The target is a DUF371 domain-containing protein from a Nitrososphaerales archaeon. Its binding site combines a helical surface, neighbouring strand residues and a loop near the end of the chain.

Target sequence: MKVLDTIDFFGHHLIKATHKTTLEVTKEEGLSPRGDCIIGVRANKSCWDLDSRLKMLMANEIPVRNTIQVNDLSFNINAMGNPSLMLTDKRDVVIRKSDYICPRTLAIRSNKAAIDMPRLMILMLKRNDAKGIMSISVDQNLKPSSPIKGTNMQPHTS

Starting minibinder, 64 residues: MGQRFTREADLAAYVREQARELMREGIGTDEIELRLYAELKPRTDFGLLTLAEIIQSVVKEAQQ

All structures and binding outcomes described here are computed predictions, not measurements.

In the starting complex, binder residues E33, L34 and Y37 of helix 2 and A52 and I55 of helix 3 gather around target M56. Binder L48 lies along target residues L142 to P144, while binder E53 and Q56 make polar contacts around target R53. Each design is made from, and compared with, the best so far, called the reference.

## Design 1: positions 46 and 55

Relative to the reference, F to P at position 46 together with I to P at position 55 makes the predicted interaction weaker. Binder F46, in a loop, only grazes target P144, while binder I55 rests on target M56. The variant cannot be placed reliably. Proline lacks a backbone amide hydrogen and may disrupt helix 3, but the effects of the edits cannot be separated. Neither is kept.

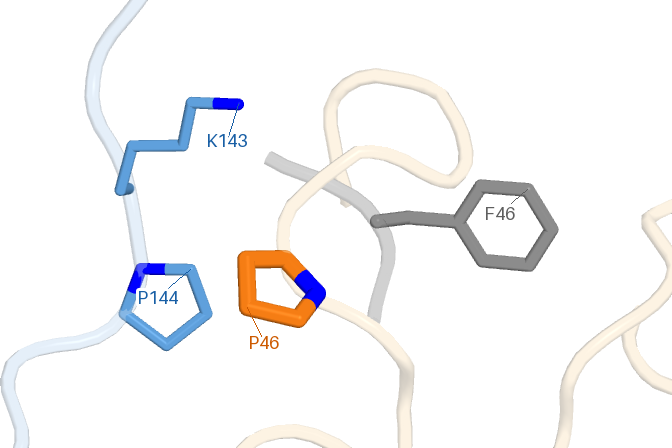
F to P at position 46, overlaid on the reference pose near target K143 and P144, with the old side chain gray, the new one orange and target residues blue. In every panel, a dashed line is a polar contact in that particular model; some don't hold up in repeat predictions, and the text doesn't count them.

## Design 2: position 11

After L to I at position 11, the binder is predicted to hold the target far more tightly than the reference does. Neither side chain at this helix 1 position makes steady contact with the target, but binder L48 gains a contact with target N60. Isoleucine branches closer to the backbone and may adjust how the helices sit together, which would be an indirect effect. This design becomes the reference.

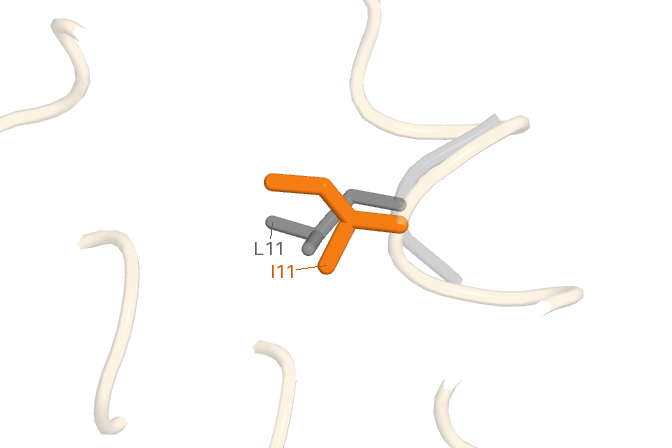
L to I at position 11, with no target residue close enough to draw.

## Design 3: position 42

With P to K at position 42, the modelled binder grips the target far worse. This loop position has no steady target contact before or after, and binder Y37 even gains packing against target N60, so the contacts do not explain the loss. Proline's rigidity may help shape the loop. P42 stays.

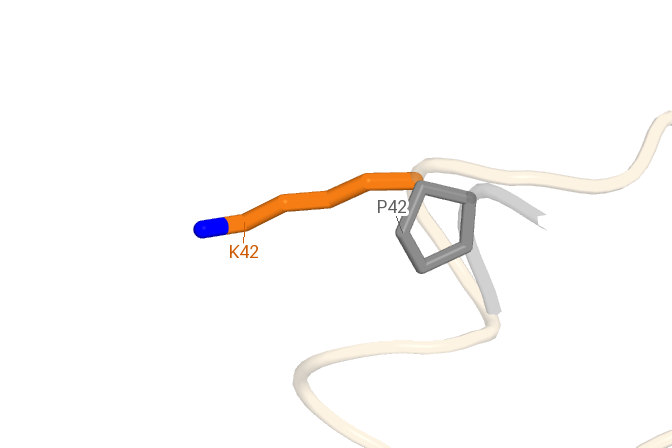
P to K at position 42, with no target residue near enough to show.

## Design 4: position 33

The outcome of E to M at position 33 is a large loss of predicted binding. Binder E33, in helix 2, hydrogen-bonds to target S52 and lies against target M56. The variant has no dependable pose. Methionine offers nonpolar surface but is a poor hydrogen-bond acceptor, suggesting that the polar contact matters. The edit is dropped.

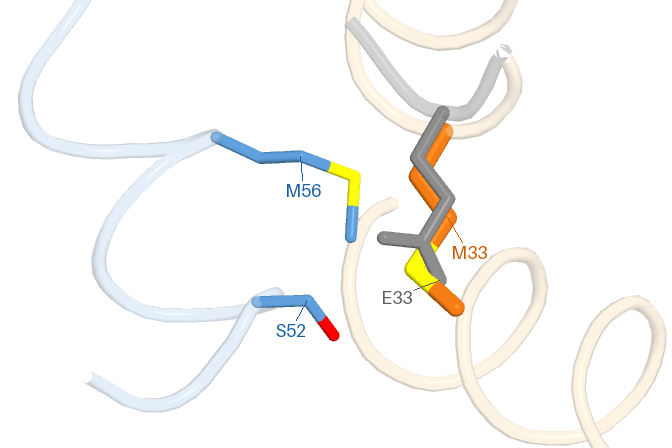
E to M at position 33, beside target S52 and M56.

## Design 5: position 52

Relative to the reference, A to S at position 52 makes the computed interaction much weaker. Both side chains sit against target R53 and M56, so no lost contact accounts for this. A hydroxyl may be costly to bury here, and serine also favors a helix less than alanine does. The binder keeps A52.

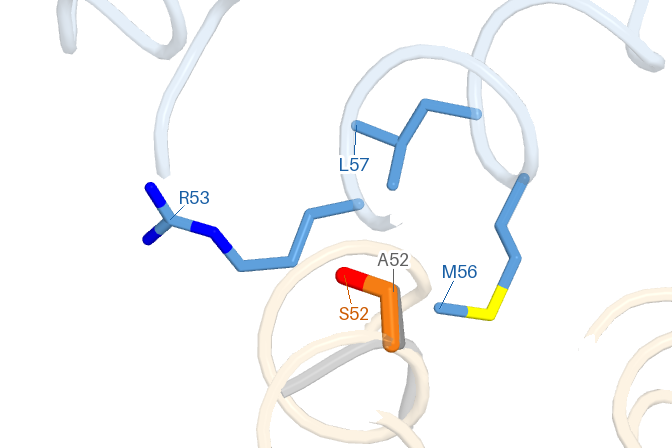
A to S at position 52, with target R53, M56 and L57.

## Design 6: positions 4 and 47

After R to Y at position 4 and G to E at position 47, the binder is expected to hold the target more loosely. Both positions lie in loops. Binder R4 brushes target P147, whereas Y4 makes no lasting contact. Binder G47 only skims target L142, K143 and P144, whereas E47 settles against target N141 and K143. The pair loses despite this added packing, and this comparison cannot assign the cause. Both edits are set aside.

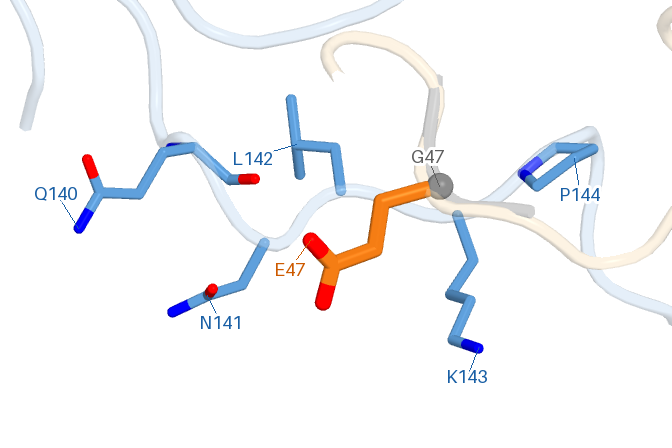
G to E at position 47, alongside target Q140 to P144.

## Design 7: positions 53 and 56

With E to W at position 53 and Q to E at position 56, the binder's predicted grip is far worse. In helix 3 of the reference, E53 forms salt bridges with target K2 and R53, and Q56 hydrogen-bonds to target D51, S52 and R53. The variant's placement is uncertain. Tryptophan removes the charge needed for salt bridges, while glutamate removes a hydrogen-bond donor and could repel target D51. Either could be responsible, and neither is kept.

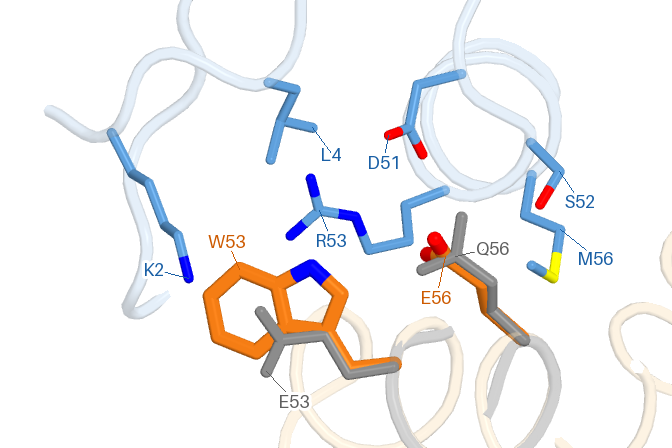
E to W at position 53 and Q to E at position 56, overlaid on the reference pose near target K2, D51, S52 and R53.

## Design 8: positions 33 and 52

The outcome of E to K at position 33 with A to G at position 52 is a large loss of modelled binding. No reliable pose emerges. Lysine reverses the charge of the side chain that bonds to target S52, and glycine removes the methyl group resting on target R53 and M56. Both are plausible causes. The reference is unchanged.

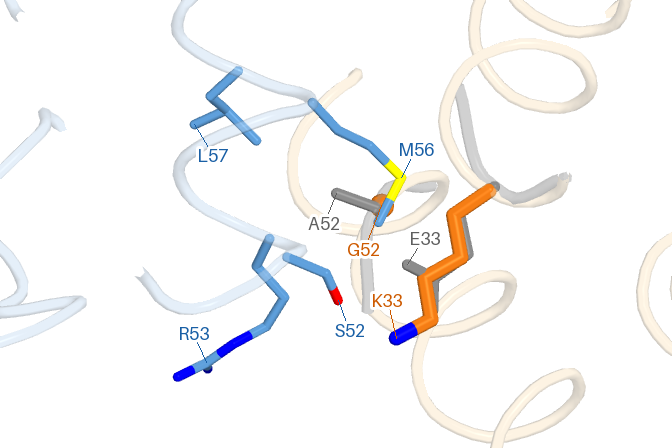
E to K at position 33 and A to G at position 52, overlaid on the reference pose with target S52, R53, M56 and L57.

## Design 9: position 52

Relative to the reference, A to K at position 52 makes the predicted interaction much weaker. Alanine fits against target R53 and M56, but the lysine variant cannot be positioned with confidence. A long, positive side chain probably lacks room and may be repelled by target R53. The edit is discarded.

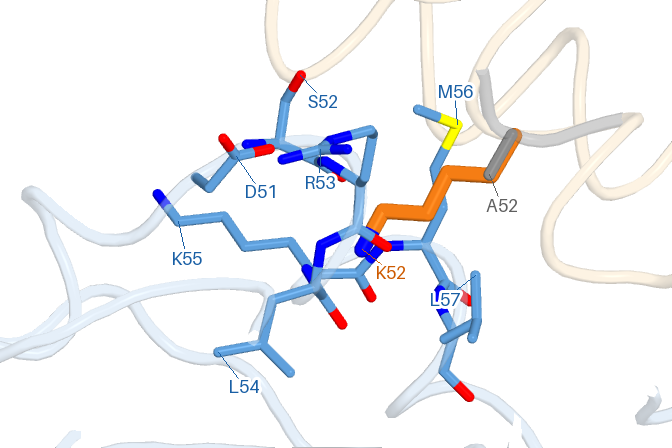
A to K at position 52, overlaid on the reference pose beside target D51 to L57.

## Design 10: position 33

After E to P at position 33, the modelled binder holds the target far more loosely. Proline still touches target M56, but the hydrogen bond to target S52 disappears, as does the salt bridge between binder D30 and target K55. Proline may distort helix 2, and like methionine it cannot replace glutamate's carboxylate. Binder E33 stays.

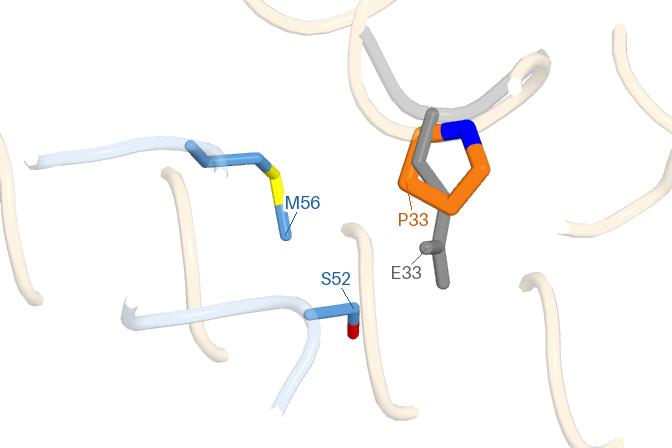
E to P at position 33, next to target S52 and M56.

## Design 11: positions 10 and 47

With D to E at position 10 and G to E at position 47, the binder is predicted to grip the target better. Position 10, in helix 1, has no steady target contact in either form. Binder E47 again replaces glycine's glancing contacts with packing against target N141 and K143, and its charge may suit that lysine. The same edit appears in design 6, which loses, so the accompanying edit seems to matter and E47 cannot take sole credit. Both edits enter the reference.

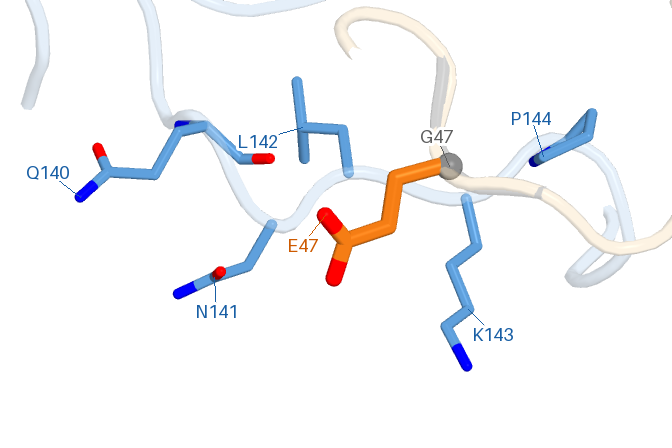
G to E at position 47, with target Q140, N141, L142, K143 and P144.

## Design 12: position 49

The outcome of L to Y at position 49 is a large loss of computed binding. Binder L49, in helix 3, nestles against target L4, L57 and Q140. Tyrosine keeps these contacts, reaches target K2 and hydrogen-bonds to target R53, but binder E53 loses its salt bridge with target K2. The larger ring may crowd this polar network, costing more than its new contacts return. L49 is retained.

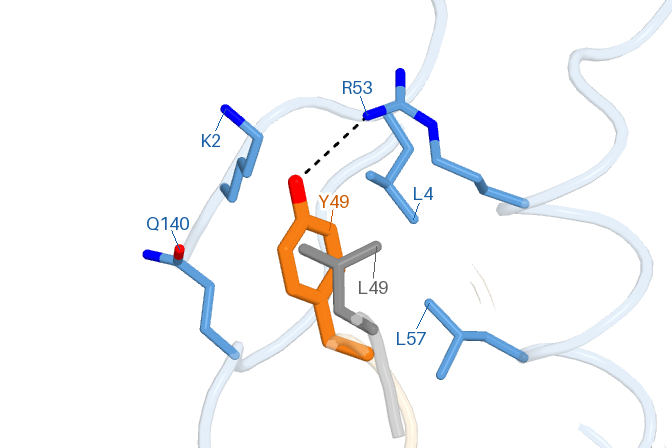
L to Y at position 49, among target K2, L4, R53, L57 and Q140.

## Design 13: position 34

Relative to the reference, L to F at position 34 makes the predicted interaction neither stronger nor weaker. Leucine reaches from helix 2 to target M56, whereas phenylalanine only brushes target A59. The leucine contact therefore appears dispensable. The edit is not carried forward.

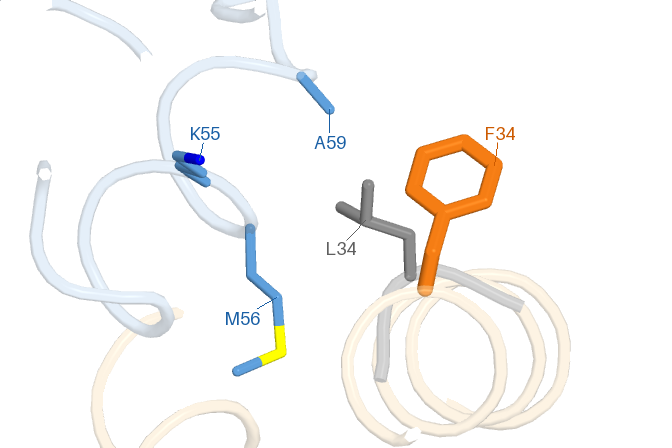
L to F at position 34, near target K55, M56 and A59.

## Design 14: position 34

After L to M at position 34, the binder is expected to hold the target more tightly. Methionine lies against target M56 just as leucine does, so the contacts alone do not explain the gain. Its flexible, unbranched chain may fit this surface better than a branched chain or a rigid ring. This design becomes the reference.

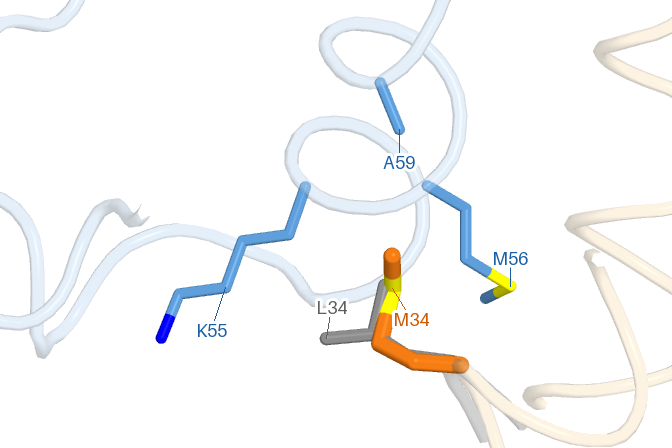
L to M at position 34, near target K55, M56 and A59.

## Design 15: position 52

With A to G at position 52, the modelled binder grips the target far worse. Alanine's packing against target R53 and M56 fades to a light touch, and glycine may also loosen helix 3. This edit could by itself account for design 8, leaving the effect of lysine at binder position 33 unresolved. The binder keeps A52.

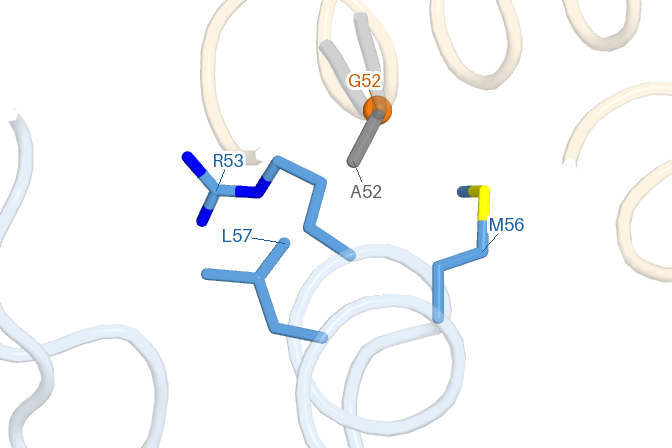
A to G at position 52, facing target R53, M56 and L57.

## Design 16: positions 47 and 48

The outcome of E to Y at position 47 with L to Q at position 48 is a large loss of predicted binding. Binder Y47 keeps glutamate's contacts with target N141, L142 and K143, but lacks its charge. Binder Q48, in helix 3, retains the backbone hydrogen bond with target L142 and adds a bond to the backbone of target K143, yet loses leucine's packing against target N60 and P144. Lost charge, lost nonpolar packing or both may be responsible. Neither edit is kept.

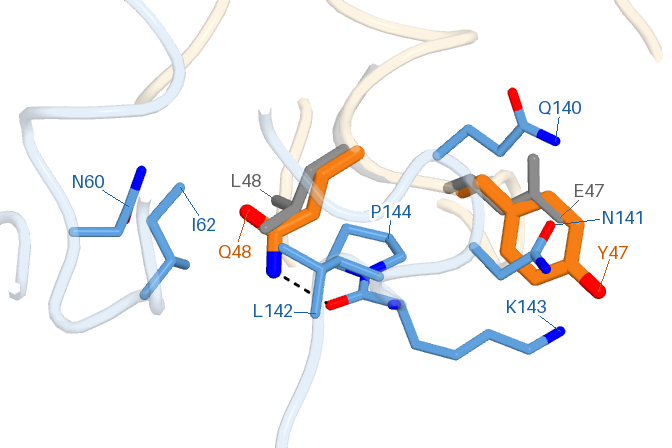
E to Y at position 47 and L to Q at position 48, with target N60, I62 and Q140 to P144.

## What the target favors

Design 14 is the best overall, with a confidently modelled interface and far better predicted binding than the start. It carries D to E at position 10, L to I at position 11, L to M at position 34 and G to E at position 47.

Final sequence: MGQRFTREAEIAAYVREQARELMREGIGTDEIEMRLYAELKPRTDFELLTLAEIIQSVVKEAQQ

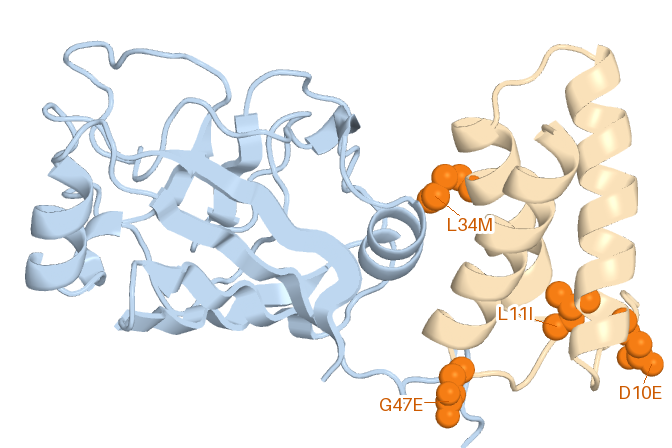
The final complex, with the target pale blue, the binder pale orange and side chains that differ from the start as orange spheres.

The predictions favor a close fit around target M56, supplied by binder E33, M34, Y37, A52 and I55. Position 52 calls for a small nonpolar side chain, since glycine, serine and lysine all fare far worse than alanine. Position 34 is more tolerant, with methionine the best tried. Binder leucines 48 and 49 extend the packing, the first along the target loop and the second against target L4 and L57.

Around this core, the favored design keeps its polar contacts: binder E33 with target S52, binder Y37 and K41 with target N60, binder E53 with target K2 and R53, and binder Q56 with target D51 to R53. Binder E47 is favored in combination with E10. Away from the interface, the predictions prefer I11 and P42 in the binder. They disfavor proline in the contacting helices, removal of the carboxylate at position 33, and extra bulk at position 49 that comes at the price of a salt bridge.